Shaping a minibinder for a helix-turn-helix protein from Clostridium celatum

The target is a sigma factor-like helix-turn-helix DNA-binding protein from Clostridium celatum. Its site is a largely helical surface, where aromatic side chains lie among polar and charged ones.

Target sequence: MNNSELKNSILRLRESNDFNELYLAYINKVNIISKKFNIEEHSNFLMFKLYDFLIKVDLSNFKDDVTLTSYINKCLKNWSINIRKKYATNDICSDLLVIVEIEKGYNATEFEHTHNLNFYSLINKLNDNQKLILHYRYLNQFNDSEIANKLQITRQAVYKQRKQALNILKNSI

Starting minibinder, 63 residues: DKLDELIKILKKAGKTNPEAKEMYKIIKKILKKNPNISESTKKLFASMLKKFLKSIFSIFFFI

In silico complex, binder last:
Amino acid sequence: MNNSELKNSILRLRESNDFNELYLAYINKVNIISKKFNIEEHSNFLMFKLYDFLIKVDLSNFKDDVTLTSYINKCLKNWSINIRKKYATNDICSDLLVIVEIEKGYNATEFEHTHNLNFYSLINKLNDNQKLILHYRYLNQFNDSEIANKLQITRQAVYKQRKQALNILKNSI
Amino acid sequence: DKLDELIKILKKAGKTNPEAKEMYKIIKKILKKNPNISESTKKLFASMLKKFLKSIFSIFFFI
């Protein structure tokens, strides 16, 4: 928080179209405020709202960097209160997080092509054995050998069924 | 590039998720008003959206 440099940092943002300086200057405060208001999972709303404010604010309305800083702090507080009121309750996507775990071979391209946000409904399309194997693997965190022992089948059969199930999910809309 | 793909995913998510819908409105407004953001800011916004989507939909870790 460099109160003597804030207006200059905002002018640099506007001249360069680069938010990184101000992002770094505010990320710790945004994280602290988000924790205080129990909105940590929504903190990026604050950061996007801050960016929009910094781009458009009329700097001539503020006598100095101290008054501007105080105003920004008040905005962050007010935005946090509104975010908390709006998103205090659990939503459908929390339920979807329970169903499927991480597979080996993460990459951003595969994640960006996954458009079906209702995977729990899609899992209902799998046969009972496939559902059970995915449940053991990803919710109970058993490896394929442990699942094979539980189901009295070979590890290769578990792997084959798991891969088939993942392909069905990967190909679903 | 990466930002555009994440915005498409965010738009689709907004059909069923109110938080995603609000985030989509915010990012579209920002980009409409600021078409010349730097490449490093595009990467920063993409990182922010990716974290947001991960917090809502763990399916991005799937596969």

All structures and binding outcomes here are computed from models of the complex, not measured. Each trial alters the working design, meaning the best binder so far. Target residues are labeled as such, and all others belong to the binder, which initially meets the site mainly through its second and third helices.

Trial 1 makes Glu19→Arg and Ile27→Lys in the second helix. Glu19 hydrogen-bonds to target His42 and rests against target Tyr87, while Ile27 touches target Phe48. The variant is predicted to be the weaker binder. It has no reliably modeled position on the target. Reversing one charge or placing another against an aromatic ring could each be responsible.

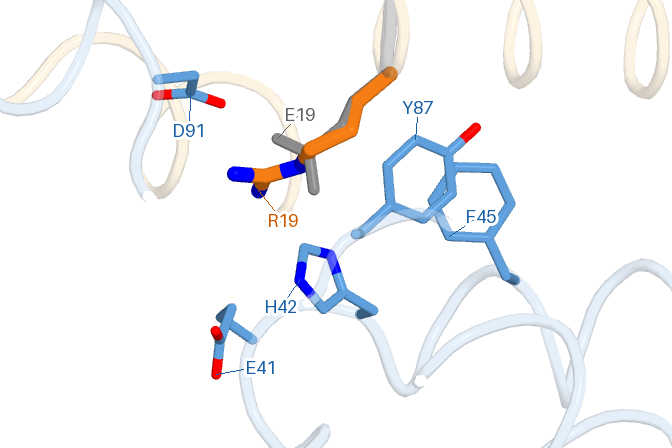
Glu19→Arg, overlaid on the earlier pose, with the old side chain gray, the new one orange, and target residues including His42, Phe45 and Tyr87 blue. Only one of the repeated predictions is pictured each time, with dashes for its possible hydrogen bonds; the discussion ignores those that don't recur across predictions.

Trial 2 examines Glu5→Leu in the first helix and Phe57→Leu in the C-terminal tail. Neither original residue touches the target consistently. Predicted binding is essentially unaffected, and the pair is not kept. The binder shifts and Leu57 meets target Leu96, a contact that seems to add little.

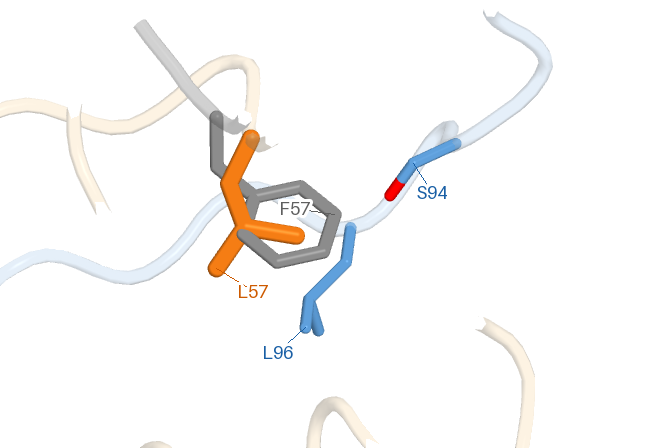
Phe57→Leu in the new pose, near target Ser94 and Leu96.

Trial 3 combines Phe45→Trp with Phe62→Glu. The binder's Phe45, in the third helix, lies against target Phe48 and Tyr51, while Phe62 in the tail has no regular partner. With these mutations, computed affinity falls sharply. No dependable pose emerges. The larger indole ring may crowd the aromatic patch, although the new tail charge could also contribute.

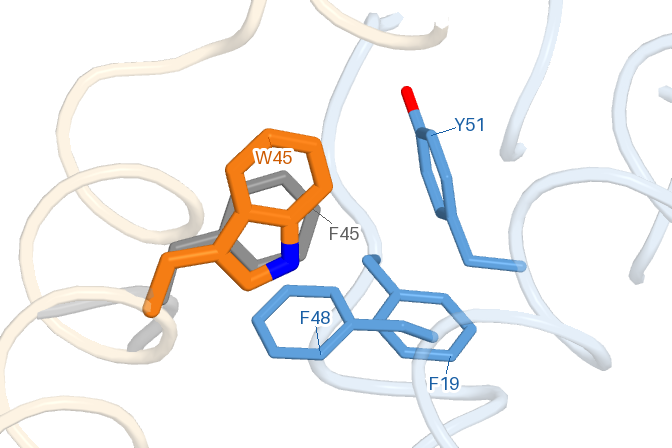
Phe45→Trp, overlaid on the earlier pose, with target Phe19, Phe48 and Tyr51.

Trial 4 makes Glu19→Tyr and Thr41→Phe. Glu19 bonds to target His42, and Thr41, in the third helix, hydrogen-bonds to the backbone of target Asn17 and Phe19. The variant is modeled as a much weaker binder, and its placement is uncertain. Phenylalanine adds bulk and lacks threonine's hydroxyl, which plausibly accounts for part of the loss.

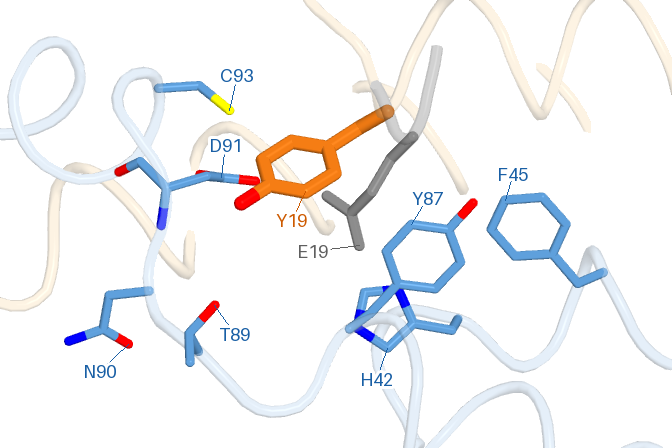
Glu19→Tyr, overlaid on the earlier pose, near target His42, Phe45 and Tyr87.

Trial 5 examines Glu19→Phe and Phe45→Asn, replacing the partner of target His42 and a ring that touches target Phe48 and Tyr51. Predicted binding is greatly diminished, with no well-defined complex. The likely difficulty is that a polar contact receives a nonpolar group while a nonpolar contact receives a polar one.

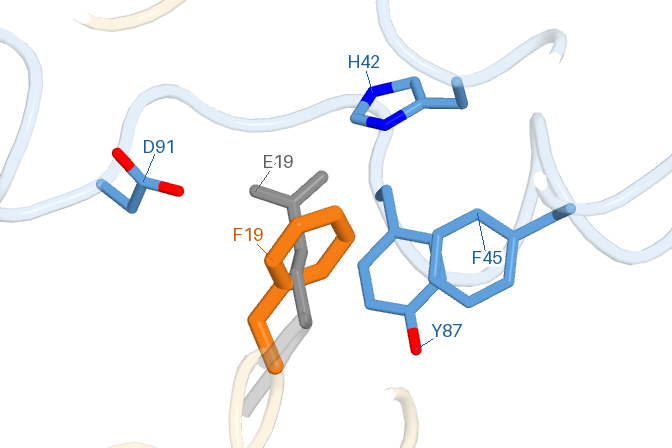
Glu19→Phe, overlaid on the earlier pose, near target His42, Phe45 and Tyr87.

Trial 6 introduces Phe45→Met alone, again at the position facing target Phe48 and Tyr51. Computed affinity rises sharply, and the variant becomes the working design. Met45 keeps both partners as the binder resettles. Ile30 and Lys33 reach target Ile55, Glu22 trades a salt bridge with target Lys86 for a hydrogen bond to target Tyr87, and Leu49 leaves target Phe48. Methionine is long, nonpolar and flexible, so it may fit against the target's rings in a way that a rigid ring cannot.

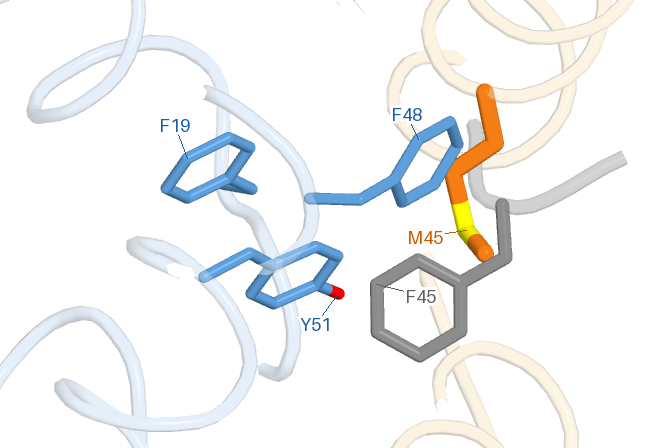
Phe45→Met with target Phe19, Phe48 and Tyr51.

Trial 7 makes Ile26→Ala and Leu44→Ile. From the second helix, Ile26 touches target Phe45, Phe48, Lys49 and Asp52. From the third, Leu44 touches target Phe19, Asn20 and Tyr23. The variant is predicted to bind far more weakly and cannot be placed reliably. Alanine probably leaves a gap, and isoleucine, which branches nearer the backbone, may fit leucine's space poorly.

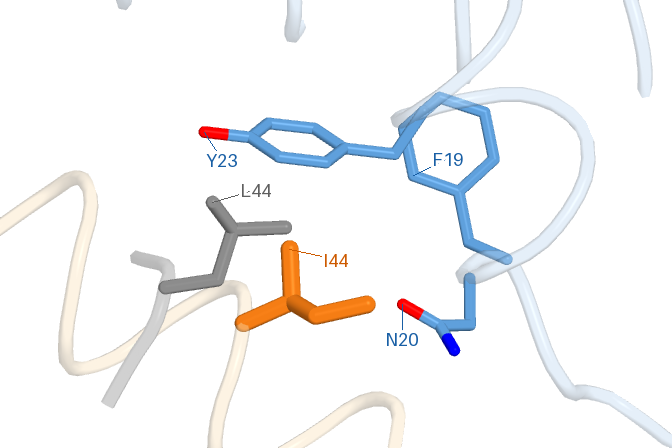
Leu44→Ile with target Phe19, Asn20 and Tyr23.

Trial 8 examines Thr41→Glu. In the working design, Thr41 hydrogen-bonds to the backbone of target Phe19 and lies against target Tyr51. Modeled binding is severely diminished, and the pose is unresolved. Together with the phenylalanine variant, this suggests that so close an approach to the target backbone suits a small, neutral hydrogen-bonding group.

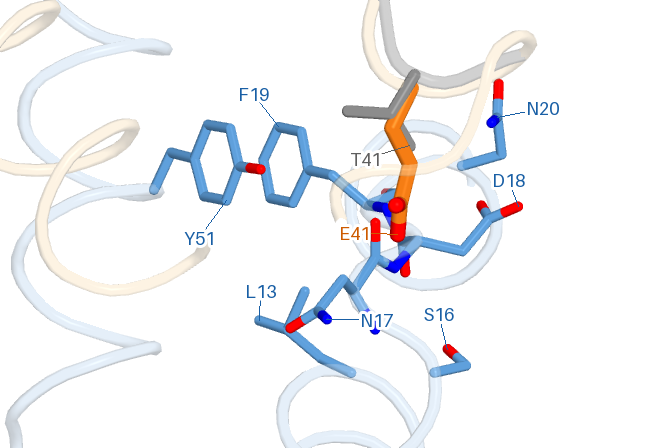
Thr41→Glu, overlaid on the earlier pose, near target Asn17, Asp18, Phe19 and Tyr51.

Trial 9 pairs Ile9→Leu with Phe61→Met. Ile9, in the first helix, contacts target Ile102, and Phe61 in the tail grazes target Ile99, Glu103 and Leu122. Predicted affinity holds about steady, so neither is adopted. In the shifted pose, Leu9 only brushes target Ile102 and Met61 has no lasting contact, suggesting that these interactions are peripheral.

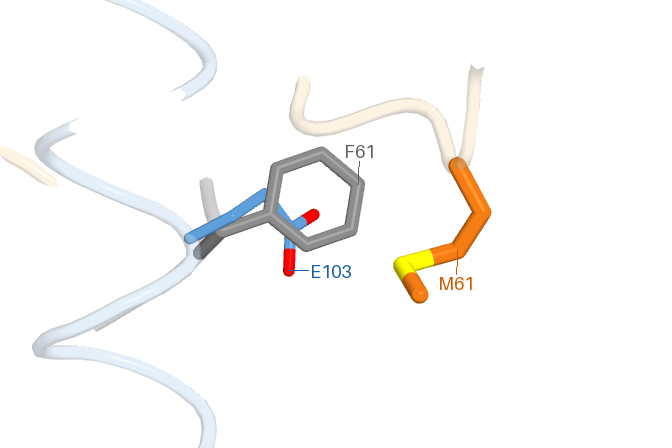
Phe61→Met in the new pose, with target Glu103.

Trial 10 makes Ile9→Ala, shortening the same neighbor of target Ile102. The variant is predicted to be neither clearly stronger nor weaker, and is set aside. Ala9 makes only faint contact, while the binder moves and the backbone of Met48 gains a hydrogen bond to target Asn44. A large side chain at position 9 appears dispensable.

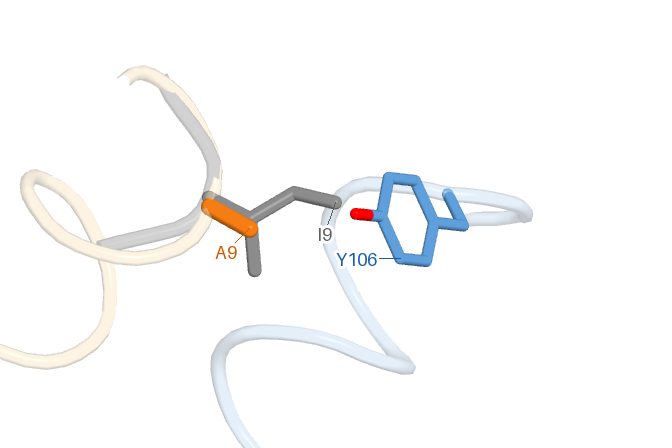
Ile9→Ala in the new pose, with target Tyr106.

Trial 11 examines Glu19→Lys and Ile27→Leu. Glu19 bonds to target His42 and touches target Phe45 and Tyr87, and Ile27 meets target Phe48. Computed binding is greatly diminished. The pose changes, with Leu27 still on target Phe48 and Glu22 regaining its salt bridge to target Lys86. Lys19 stays beside target His42 and Tyr87 but hydrogen-bonds to target Asn90 instead. Loss of the glutamate is the likelier cause, though it is not isolated.

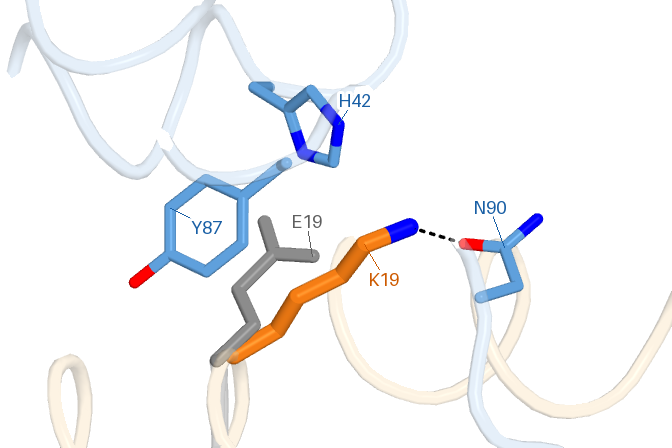
Glu19→Lys in the new pose, with target His42, Tyr87 and Asn90.

Trial 12 makes Phe57→Met and Ile63→Leu in the tail. Phe57 now rests on target Asp95, and Ile63 has no consistent partner. Modeled affinity stays about level, and the working design is unchanged. The binder shifts, Met57 skims target Asn116, and Leu63 remains free, as might be expected of a loosely held segment.

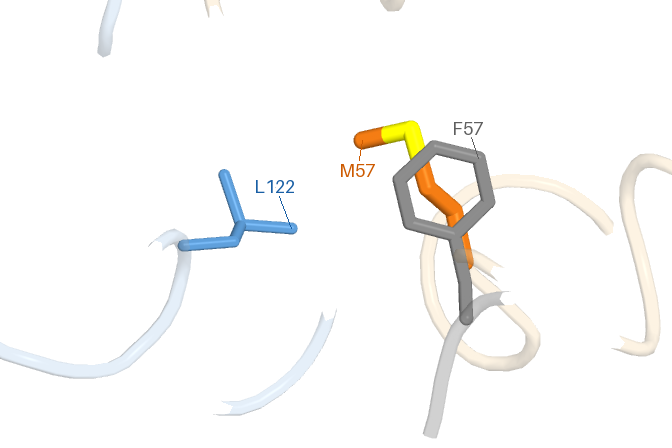
Phe57→Met in the new pose, with target Leu122.

Trial 13 combines Glu19→Thr with Met45→Val. Glu19 contacts target His42, Phe45 and Tyr87, while Met45 spans target Phe48 and Tyr51. The variant is predicted to be a far weaker binder. Thr19 retains only target Tyr87, and Val45 only target Phe48. In the altered pose, Glu22 loses its salt bridge to target Lys49 and its hydrogen bond to target Tyr87, although Lys33 and Met48 gain contacts. Both replacements seem too short to reach all the original partners.

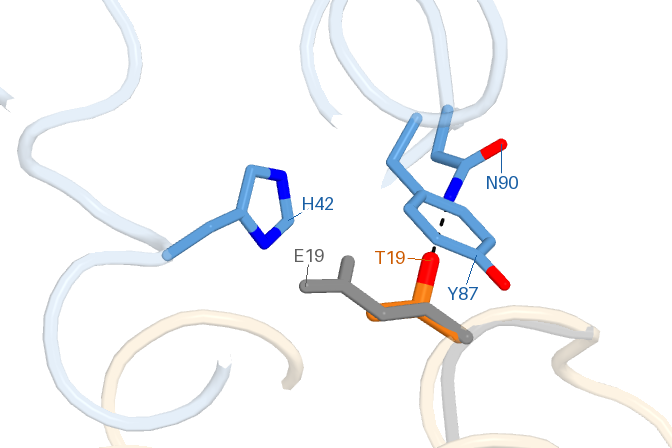
Glu19→Thr in the new pose, with target His42, Tyr87 and Asn90.

Trial 14 examines Lys28→Met and Ser38→Thr. Lys28, in the second helix, makes no sustained target contact. Ser38, in the following loop, forms a backbone-to-backbone hydrogen bond with target Asn17 and also bonds to target Asp18. Predicted binding is enhanced, and both mutations enter the working design. Thr38 preserves serine's interactions, Met28 stays off the target, and a shift brings Ile59 against target Ile92. The contacts do not clearly explain the gain. Threonine might stiffen the loop, or methionine might support the helix.

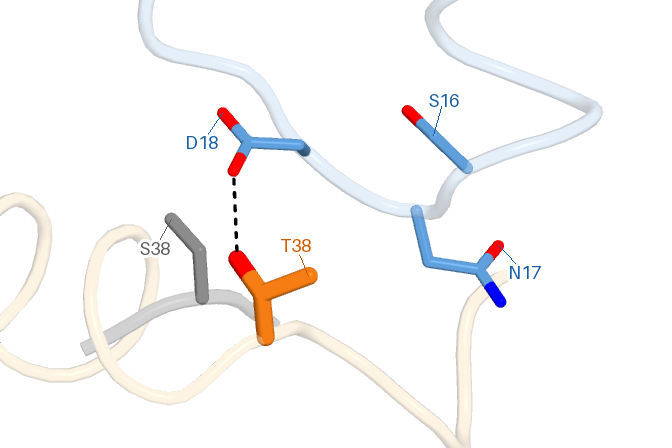
Ser38→Thr with target Ser16, Asn17 and Asp18.

Trial 15 makes Met23→Ile and Ile30→Phe in the second helix. Met23 lies on target Phe45 and Phe48, and Ile30 on target Tyr51, Asp52 and Ile55. Computed affinity drops steeply, and the model offers no trustworthy pose. Both replacements remain hydrophobic, so the problem is probably shape, whether the added branch or the added ring.

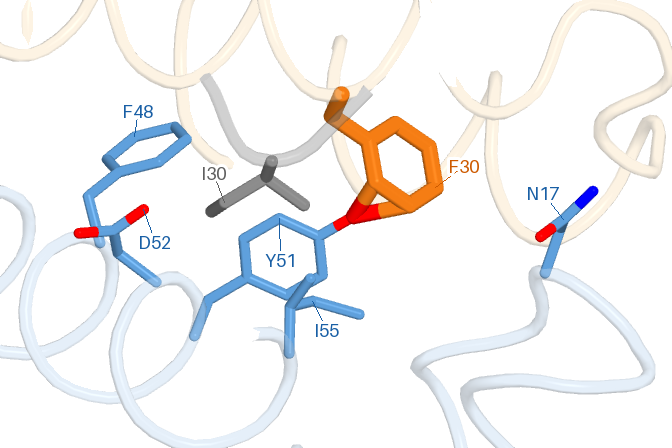
Ile30→Phe near target Phe48, Tyr51, Asp52 and Ile55.

Trial 16 pairs Lys29→Arg with Asn34→Gln. Lys29, in the second helix, just reaches target Asp52. Asn34, in the loop, touches target Asn17 and hydrogen-bonds to target Tyr51. The variant is predicted to be the stronger binder and becomes the working design.

Arg29 forms a salt bridge with target Asp52, despite the nearby positive charge of target Lys56. Gln34 keeps the bond to target Tyr51, adds bonds to target Asn17 and the backbone of target Leu13, and touches target Ile55. As the pose adjusts, Ile26 exchanges target Lys49 for target Asp52. Extra reach with similar chemistry probably helps, though the credit cannot be divided between the mutations.

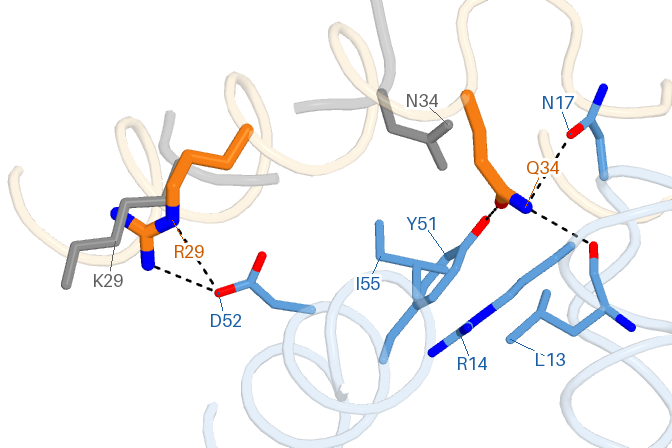
Asn34→Gln and Lys29→Arg near target Leu13, Asn17, Tyr51, Asp52 and Ile55.

Trial 17 examines Met48→Arg. Met48, in the third helix, sits among target Tyr23, Asn44, Met47 and Phe48. Expected binding is greatly diminished, and no convincing complex is obtained. This largely nonpolar pocket probably cannot compensate a charged group for the water it would have to shed.

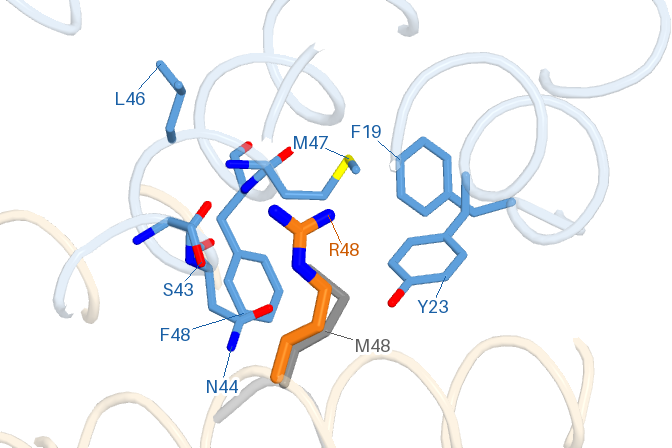
Met48→Arg, overlaid on the earlier pose, near target Tyr23, Asn44, Met47 and Phe48.

Trial 18 makes Met48→Tyr in that same pocket, along with Ile56→Gln at the end of the third helix, where isoleucine has no stable target contact. Predicted affinity falls markedly. Tyr48 keeps methionine's neighbors and adds a hydrogen bond to target Tyr23, while Gln56 lightly touches target His42, Ile92 and Cys93. However, the binder moves, parting Leu44 from target Asn20 and Phe52 from target Phe45. The rigid ring may displace the helix, at a cost that the new bond does not repay.

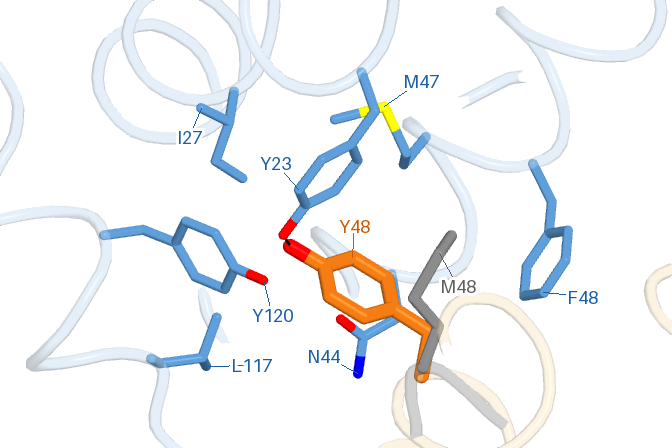
Met48→Tyr in the new pose, near target Tyr23, Asn44, Met47 and Phe48.

Trial 19 introduces Phe62→Tyr in the tail, where Phe62 now lies against target Leu166, Lys170 and Ile173. The variant is modeled as about equally strong and is not retained. The pose shifts, Tyr62 has no persistent contact, and Ile26 regains target Lys49. The tail's packing here apparently contributes little.

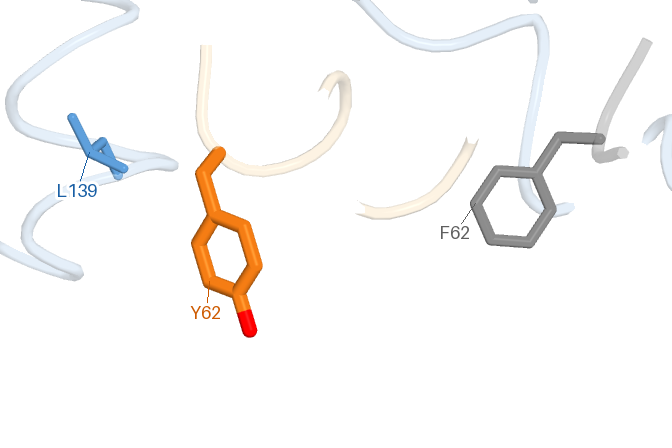
Phe62→Tyr in the new pose, with target Leu139.

The best design overall is the one from trial 16, which carries Lys28→Met, Lys29→Arg, Asn34→Gln, Ser38→Thr and Phe45→Met. It is predicted to bind far better than the starting design, and its interface is modeled with confidence.

Final sequence: DKLDELIKILKKAGKTNPEAKEMYKIIMRILKKQPNITESTKKLMASMLKKFLKSIFSIFFFI

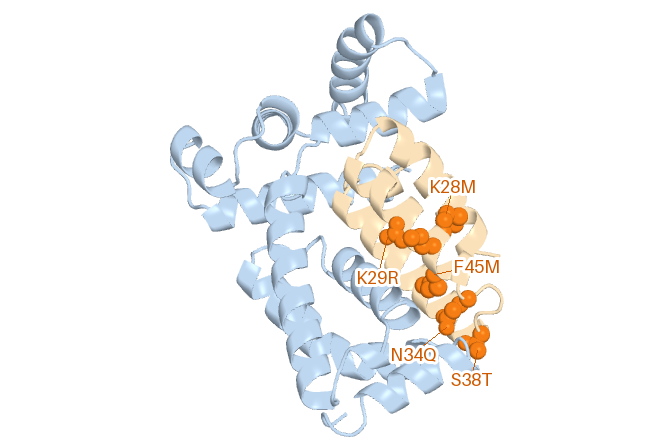
The whole final complex, with the target pale blue, the binder pale orange, and side chains that differ from the start as orange spheres.

Against this target, the predictions favor a closely fitted hydrophobic face over target Phe19, Tyr23, Phe45, Phe48 and Tyr51. The binder supplies it through Met23, Ile26, Ile27 and Ile30 in the second helix and Leu44, Met45, Met48 and Phe52 in the third. Flexible methionine is the preferred side chain among those tried at positions 45 and 48, with the clearest evidence at 45.

Around that face, the models favor polar groups of suitable length. These are glutamate at 19 for target His42, glutamate at 22 for target Lys49 and Tyr87, and small hydroxyl-bearing residues at 38, 40 and 41 along target Asn17 to Asn20. Arg29 and Gln34 are favored as a pair, reaching target Asp52 and the region around target Asn17. Every variant lacking Glu19 fares worse, although each also carries a second mutation.

The predictions argue against glutamate at 41 and arginine at 48. Through paired mutations, they also discourage adding bulky rings to the hydrophobic face or shortening or rebranching its side chains. Changes in the first helix and conservative changes in the tail make little predicted difference, so the interface appears to rest on the second and third helices and the loop between them.